# Substitutions in a minibinder against an ATP-dependent zinc protease

The surface this binder covers is a patch of β-strands and their connecting loops on an ATP-dependent zinc protease from a Gammaproteobacteria bacterium, where hydrophobic side chains lie among charged ones. The sequence shown may represent just one domain of the protein.

Target: MPRMLVACIVSALAATTWAKPRVLGWLEWAWLEPGHIRLKAKLDTGAKTSSIDADQITLFERDDEQWVRFRVPLSRRPDDTTHAEDVFYELPLAGRKKIKDHVLEPAKRYVVEMALCIGGRTFTTPVTLADRSRFNYPLLLGRVALQGRMMVDPAQKYTADRTCARPKKAPAPKTGDDTP

Starting 64-residue binder: MLEYLKDYVENKSDEELEEYGKVLFEFMKKTRFSKEFDRQFDKFKDAGMTADDFVAELKKYKRQ

Folding the sequences together gives this model.
């Protein structure tokens, strides 16, 4: 719930919703909650929905609702996160997506709502769990996550490191081709 | 309190802390993460805290 401090005047009935989208780069650090887990996120206006690198995905029931337990395999991506250990989440199932690449057998991907902070904005958004370790970045944010919140500048990267975490004091050491 | 909250508070306006705290608190009510996190959050739930109470706690760290 944002603090809407704008007082309405008779002539300003619709003008109080001007919240300008923050302009971010095509590649940014994002923070997953809980745990404030920092990982690289591709901001992809060509994708409708968001996805996250996940495996060990198990559907289960809690309190007469379906839930999903899954692992985010951060240990396989030391350059794309500051968290050295794999992280597990248990979240309510929010939906399912069919996979059209059915070489072996039909597969479904689960959708969960995840909370994240990026670019000074904190929100929940649907995220598809993708069991594919070959993606370049562990988190992809699509138009559902971006619309009304962010604009993407394809010429920029890492424009908002301070907005969800304390700024680093020293320059980061070289970490391969993804230097901050 | 959780370590990452200290990292968040340093650079935030009151409006940003309100947004973050409310979203995080409501999300945490439905999330399982680690034994230590779950135990700490259960203390908030046991105390009957609201999202506004959680935001107030975050703002205390801002004054440190």
């Amino acid at each position: 719930m944002p603090r809407m401090l704008v007082a309405c005047i008779v002539s300003a009935l619709a003008a109080t919703t001007w919240a300008k989208p923050r302009v971010l780069g095509w590649l940014e650090w994002a923070w997953l909650e809980p745990g404030h887990i920092r990982l690289k996120a591709k901001l992809d206006t060509g994708a409708k929905t968001s996805s996250i690198d996940a495996d060990q995905i198990t559907l289960f029931e809690r309190d007469d609702e379906q839930w999903v337990r899954f692992r985010v395999p951060l240990s396989r991506r030391p350059d794309d996160t500051t968290h050295a250990e794999d992280v597990f989440y248990e979240l309510p199932l929010a939906g399912r997506k069919k996979i059209k690449d059915h070489v072996l057998e039909p597969a479904k991907r689960y959708v969960v709502e995840m909370a994240l902070c990026i670019g000074g904005r904190t929100f929940t958004t649907p995220v598809t769990l993708a069991d594919r370790s070959r993606f370049n970045y562990p988190l992809l944010l699509g138009r559902v996550a971006l619309q009304g919140r962010m604009m993407v500048d394809p010429a920029q990267k890492y424009t908002a490191d301070r907005t969800c975490a304390r700024p680093k004091k020293a320059p980061a050491p070289k970490t391969g081709d993804d230097t901050p | 309190m959780l370590e990452y909250l200290k990292d968040y508070v340093e650079n935030k306006s009151d409006e940003e802390l309100e947004e973050y705290g409310k979203v995080l608190f409501e999300f945490m009510k439905k999330t399982r993460f680690s034994k230590e996190f779950d135990r700490q959050f259960d203390k908030f739930k046991d105390a009957g805290m609201t999202a506004d109470d959680f935001v107030a706690e975050l703002k205390k760290y801002k004054r440190q």

The binder's second helix lies across the target strand carrying Arg121, Thr122 and Phe123. The loop after that helix runs beside the target's Tyr89 and Glu90, while the first and third helices approach the target loop spanning Glu33 to Gly35. All structures here are predictions, and every statement about binding is computed from their interfaces, not measured. Each design makes one substitution in the current lead, initially the starting sequence, and is compared with it.

## 1. F33G

F33G is predicted to weaken binding severely. Phe33, in the binder's loop after helix 2, rests against the target's Pro34, Gly35, Val87 and Tyr89. With glycine there, the binder can no longer be placed reliably on the target. The ring probably anchors the loop on this largely nonpolar patch, and glycine both removes that anchor and loosens the backbone. Phe33 stays.

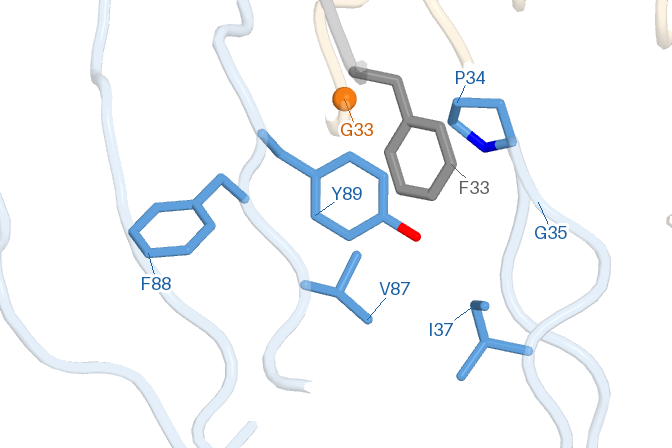
F33G, with the old side chain in gray, the new residue in orange and target residues, including Pro34, Gly35, Val87 and Tyr89, in blue. Each close-up shows one of several predicted models, with close polar atoms joined by dashes; the text goes by what most predictions agree on, which may be fewer bonds.

## 2. R32K

With R32K, the design ranks level with the current lead. The binder's loop residue Arg32 lies against the target's Glu90, shares a backbone-to-backbone hydrogen bond with it, and comes close to the like charge of the target's Arg62. Lysine preserves both interactions with Glu90 and touches Arg62. One long, positive side chain seems to serve as well as the other, and the substitution is not adopted.

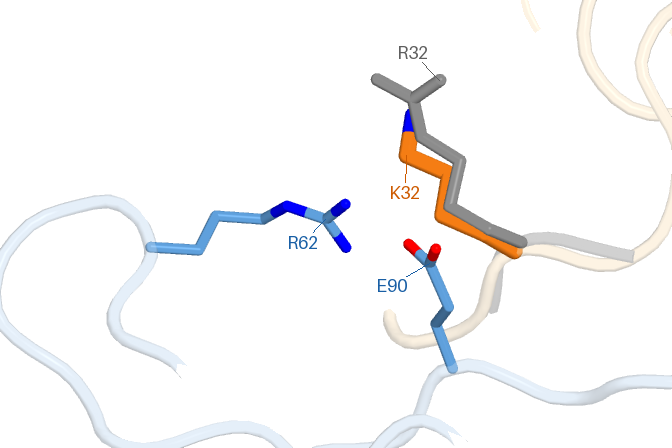
R32K beside the target's Arg62 and Glu90.

## 3. F27A

F27A is expected to enhance affinity. Phe27, on the binder's second helix, contacts a broad area of the target: Pro34, Leu91, Glu113, Met114, Ala115 and Thr124. Alanine only grazes Glu33, Pro34 and Ala115, but the binder's Thr31 now settles against the target's Tyr89.

Perhaps the ring is too bulky for this spot, and removing it lets the neighboring loop sit better. A well-surrounded side chain need not be a helpful one. This design becomes the current lead.

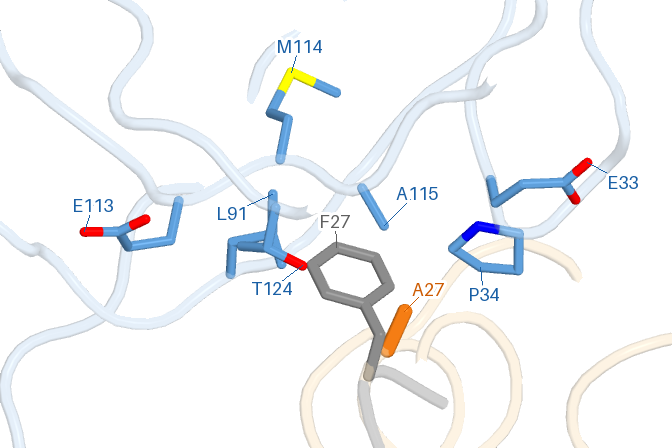
F27A with target residues including Pro34, Leu91, Glu113, Met114, Ala115 and Thr124.

## 4. V23W

The predicted effect of V23W is negative. Val23, a turn earlier on the same helix, sits on the target's Thr122 and Phe123. Tryptophan keeps those partners, extends to Glu33, Ala115 and Leu116, and hydrogen-bonds to Thr124. Meanwhile, the binder's Glu19 loses its salt bridge to the target's Arg121, along with its hydrogen bond and packing with Thr122. The indole may prop the helix away from the strand, costing more than it adds. Valine is retained.

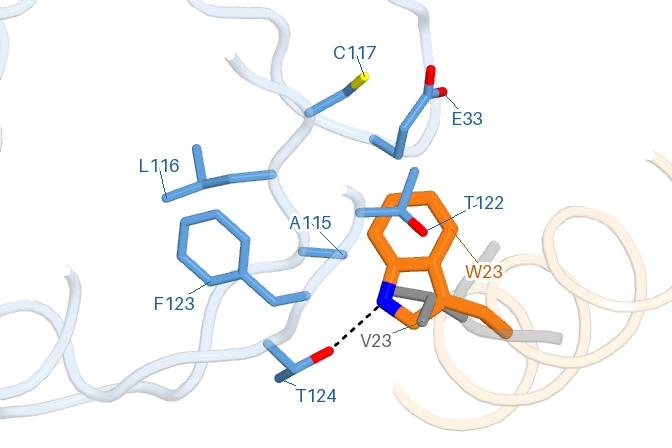
V23W among the target's Glu33, Ala115, Leu116, Thr122, Phe123 and Thr124.

## 5. R32K

R32K, now on the Ala27 background, again leaves predicted binding essentially unchanged. Like arginine, the binder's lysine lies along the target's Glu90 and keeps the backbone hydrogen bond, although this time it makes no steady contact with Arg62. The guanidinium group itself appears dispensable. The current lead keeps Arg32.

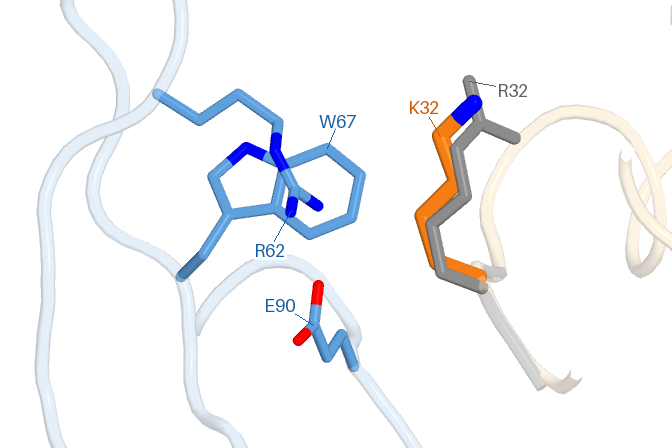
R32K with the target's Arg62, Trp67 and Glu90.

## 6. S34N

S34N has a neutral predicted effect. Ser34 follows Phe33 in the binder's loop, and neither it nor asparagine makes consistent contact with the target. Exchanging small polar residues away from the contact surface would be expected to matter little, and serine stays.

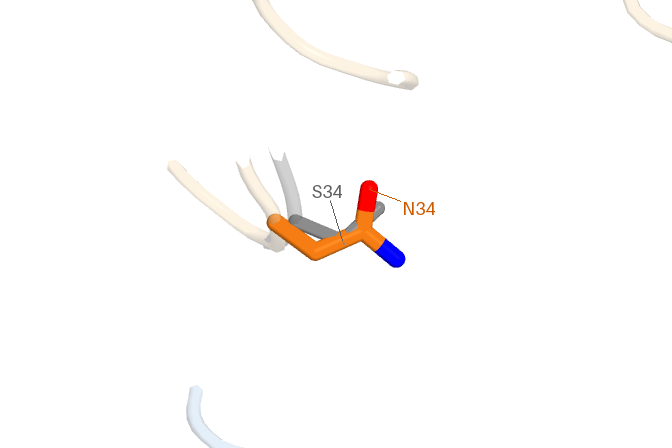
S34N, with no target residue near enough to be drawn.

## 7. F37Y

F37Y is predicted to boost binding. Phe37, on the binder's third helix, touches the target's Pro34, and tyrosine keeps that contact while also reaching Gly35. Aromatic rings pack well against proline, and the added hydroxyl may let this one cover a little more of the target loop. No new hydrogen bond is evident. Tyr37 joins Ala27 in the current lead.

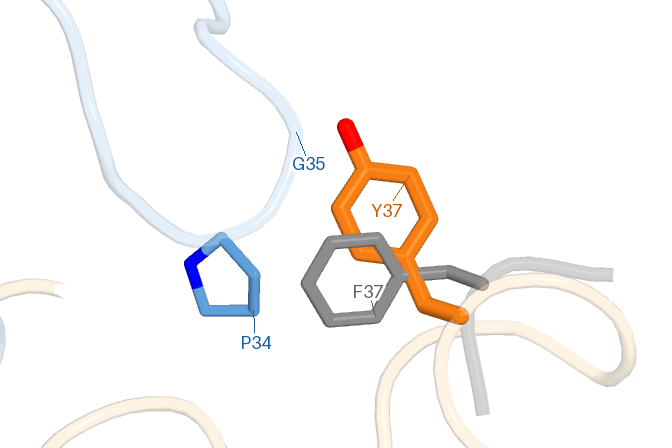
F37Y next to the target's Pro34 and Gly35.

## 8. E26K

The E26K design ranks lower. Position 26 is on the binder's second helix, and neither glutamate nor lysine engages the target steadily, so direct contacts do not explain the result. The charge reversal could disturb longer-range electrostatics or the helix itself, but that is conjecture. Glu26 is kept.

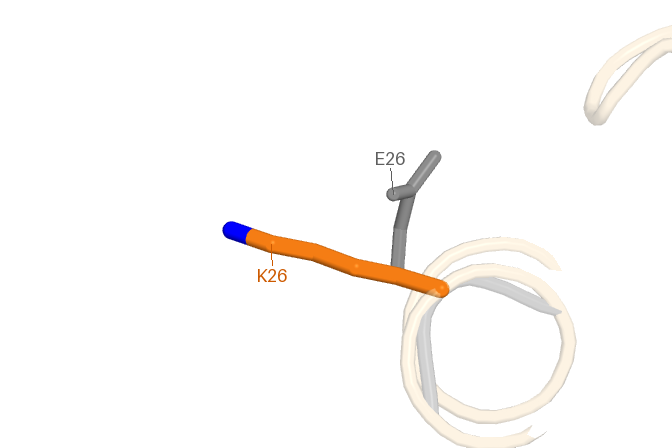
E26K, shown without target residues because none lies close enough.

## 9. R32M

R32M is expected to reduce affinity sharply. Where the binder's Arg32 holds its loop alongside the target's Glu90, methionine leaves the model without a dependable binding arrangement.

Methionine is long and flexible, and its backbone could in principle make the same hydrogen bond. Since lysine is tolerated, the likeliest missing ingredient is positive charge, which may complement Glu90 despite the nearby target Arg62. Arginine remains.

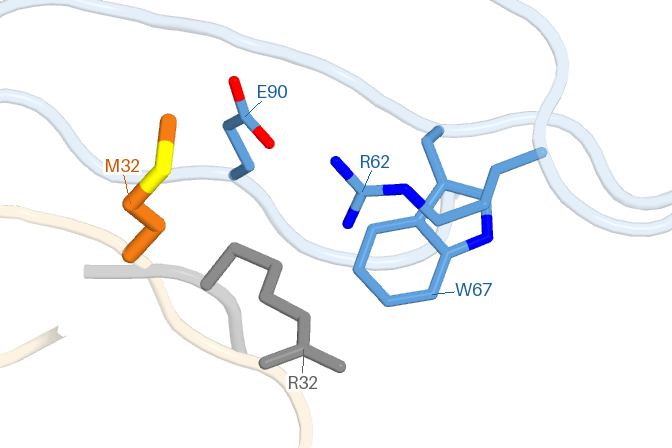
R32M near the target's Arg62, Trp67 and Glu90.

## 10. L24A

L24A is predicted to diminish binding. Leu24, on the binder's second helix, leans against the target's Glu33, and alanine is too short to maintain the contact. A leucine can pack along the aliphatic part of a glutamate, so the loss plausibly reflects reduced nonpolar contact. Unlike the truncation at position 27, this one brings no new contact elsewhere, and it is dropped.

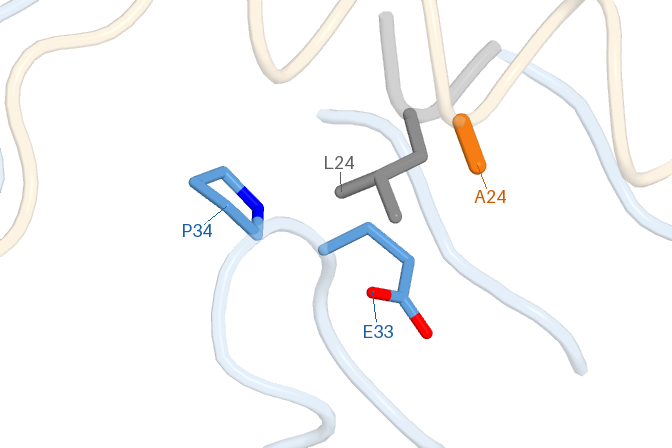
L24A opposite the target's Glu33 and Pro34.

## 11. K12M

For K12M, the predicted effect is positive. Lys12 lies in the loop between the binder's first two helices. It hydrogen-bonds to the backbone of the target's Thr163 in the starting model, but in the current lead it only brushes Thr163 and Ala165. Methionine just skims Thr163. Elsewhere, the binder's Tyr4 and Tyr8 lose contact with the target's His36 and Cys164, respectively.

These changes offer no clear explanation for the gain, though shedding a positive charge near the target's arginines might contribute. The current lead now carries F27A+F37Y+K12M.

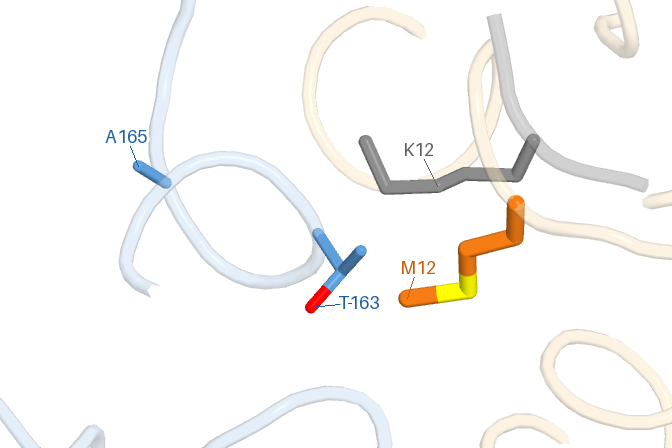
K12M beside the target's Thr163 and Ala165.

## 12. Y20M

Y20M ranks far lower than the current lead. From the binder's second helix, Tyr20 hydrogen-bonds to the target's Glu33 and packs against both Glu33 and Thr122. Methionine retains only the Thr122 contact. The binder's Tyr4 picks up a hydrogen bond to Glu33 and touches His36, and Tyr8 returns to the target's Cys164, but these gains do not make up the difference.

Tyrosine seems well suited to spanning the target's loop and strand. Ring and hydroxyl disappear together here, so their contributions cannot be separated. Tyr20 stays.

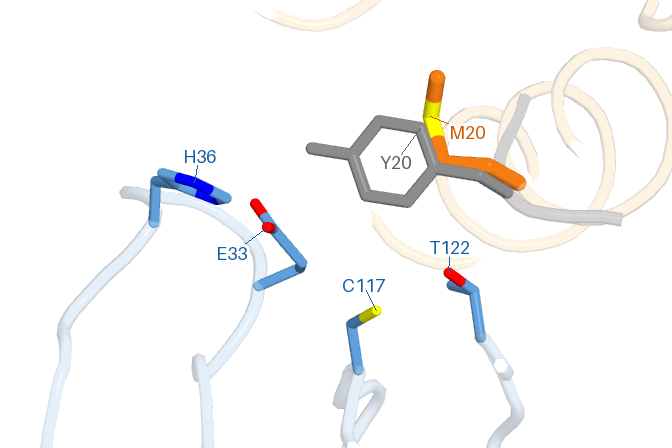
Y20M with the target's Glu33, His36, Cys117 and Thr122.

## 13. E19Q

E19Q is predicted to weaken binding greatly. Glu19, also on the binder's second helix, forms a salt bridge with the target's Arg121, packs against Arg121 and Thr122, and hydrogen-bonds to the Thr122 backbone. Glutamine preserves the interactions with Thr122 but loses Arg121, while the binder's Asp7 gains a contact with the target's Lys168. Because the amide has nearly the same shape as the carboxylate, the result points to the negative charge as important. The substitution is not carried forward.

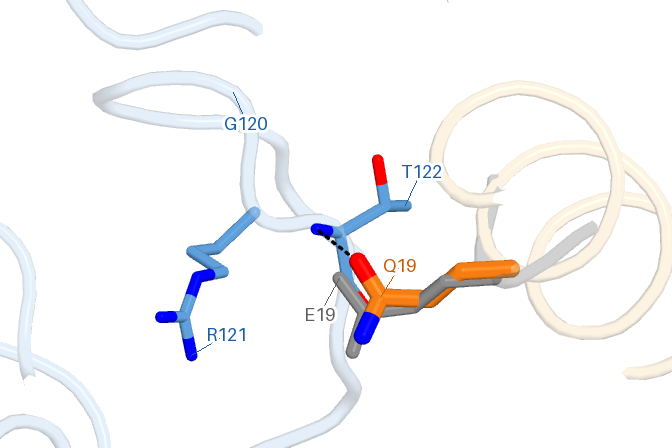
E19Q facing the target's Gly120, Arg121 and Thr122.

## 14. E19D

The E19D design ranks lower. Aspartate keeps the binder's negative charge but is a methylene shorter. It loses the salt bridge to the target's Arg121 and the backbone hydrogen bond, and scarcely reaches Thr122. A new contact between the binder's Lys30 and the target's Pro92 does not compensate.

The penalty is smaller than for glutamine, perhaps because the charge still helps at a distance. Together, these variants suggest that the site needs both charge and reach, and Glu19 is retained.

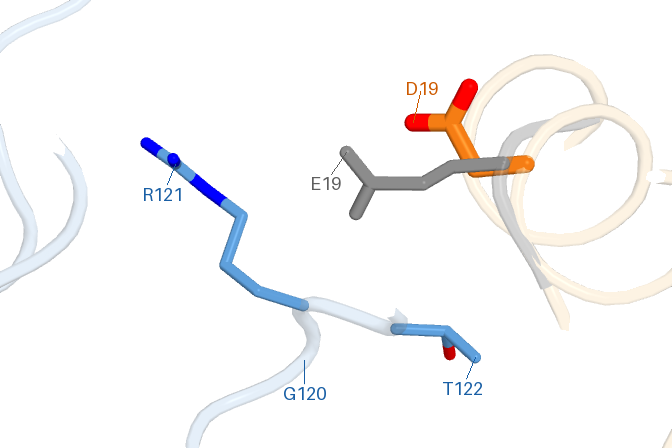
E19D and the target's Gly120, Arg121 and Thr122.

## 15. L24K

L24K has a strongly negative predicted effect. The binder's Leu24 lies against the target's Glu33, so lysine might seem a natural partner, yet the variant yields no trustworthy docked structure. Taken with L24A, this suggests a need for nonpolar bulk: alanine supplies too little, and lysine may force a charge into a tightly packed space. Leucine stays.

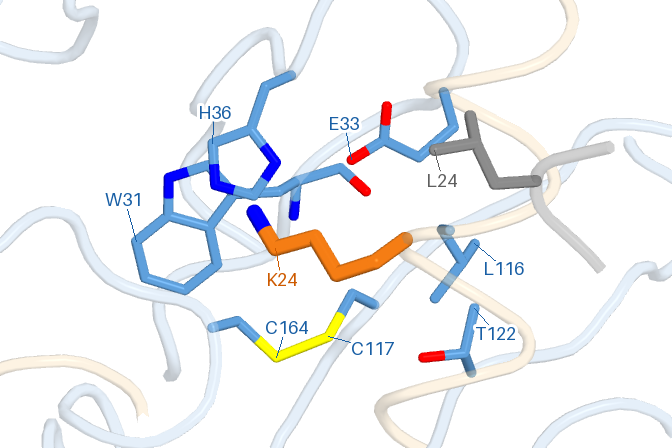
L24K, with the variant overlaid on the earlier design's pose, near target residues including Trp31, Glu33, His36 and Thr122.

## 16. S34P

S34P is expected to reduce affinity. The binder's Ser34 has no steady partner, and proline makes only glancing contact with the target's Phe88. The binder's Met28 and Arg32 gain packing against the target's Pro34 and Arg62, respectively, which hints at a shift in the loop. Since asparagine is tolerated, proline's constrained backbone may be the problem, directly after Phe33. Serine is kept.

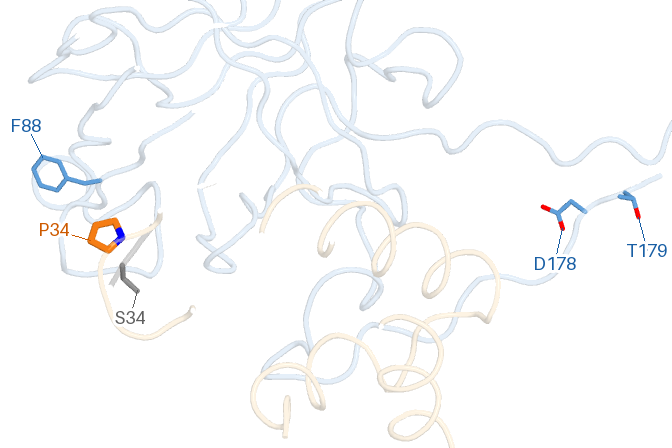
S34P with the target's Phe88, Asp178 and Thr179.

## 17. Y4H

Y4H makes no appreciable difference to predicted binding. In the current lead, Tyr4 on the binder's first helix only just meets the target's Gly35, and histidine has no persistent contact. The binder's Arg32 also moves out of close range of the target's Arg62, with no evident benefit. Position 4 appears peripheral, and the current lead is unchanged.

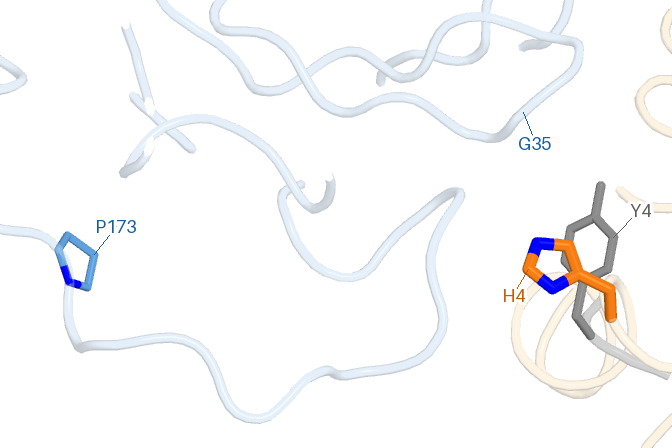
Y4H near the target's Gly35 and Pro173.

## 18. Y8T

The Y8T design ranks about the same as the current lead. Tyr8, on the binder's first helix, lies against the target's His36 and Arg166, while threonine keeps only His36. The contact between the ring and the arginine apparently contributes little. The substitution is not adopted.

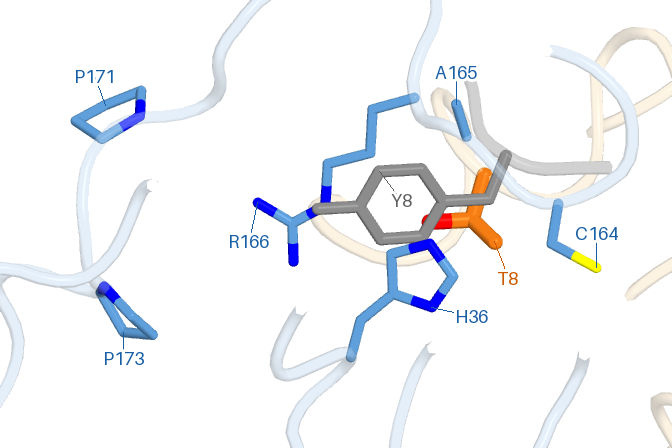
Y8T with target residues including His36, Cys164 and Arg166.

## The resulting design and what the target prefers

The best design overall is K12M+F27A+F37Y, from design 11. It ranks far higher than the starting binder, and its interface is modelled with confidence.

Final binder: MLEYLKDYVENMSDEELEEYGKVLFEAMKKTRFSKEYDRQFDKFKDAGMTADDFVAELKKYKRQ

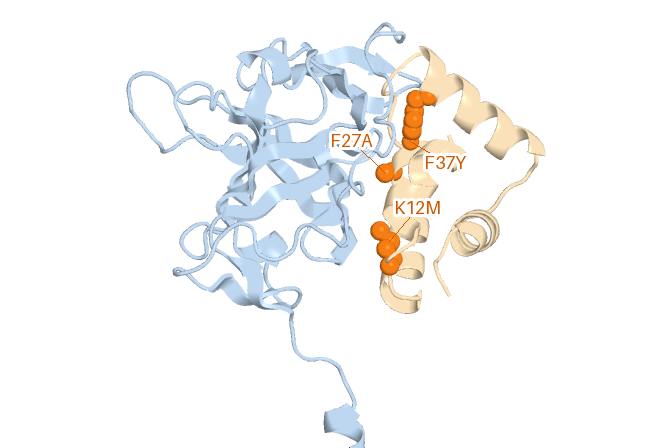
The complete final complex, with the target in pale blue, the binder in pale orange and the side chains changed by K12M+F27A+F37Y as orange spheres.

The predictions favor a binder that grips this surface with its second helix and the following loop. On the helix, they favor glutamate at 19, with the charge and length to reach the target's Arg121, and tyrosine at 20, spanning the target's Glu33 and Thr122. Around these, the preferred side chains are nonpolar and carefully sized: compact valine at 23, leucine at 24 and small alanine at 27.

In the binder's loop, the models favor arginine or lysine at 32 beside the target's Glu90, and phenylalanine at 33 against the target's Pro34, Val87 and Tyr89. Tyrosine is preferred to phenylalanine at binder position 37, over the same proline. Methionine at 12 and glutamate at 26 are each favored over lysine, for reasons the contacts leave open, while positions 4 and 8 tolerate the smaller residues tried.

The predictions argue against bulky aromatics at binder positions 23 and 27, neutralizing 19 or 32, shortening 19 or 24, lysine at 24, removing the ring at 20 or 33, and proline at 34.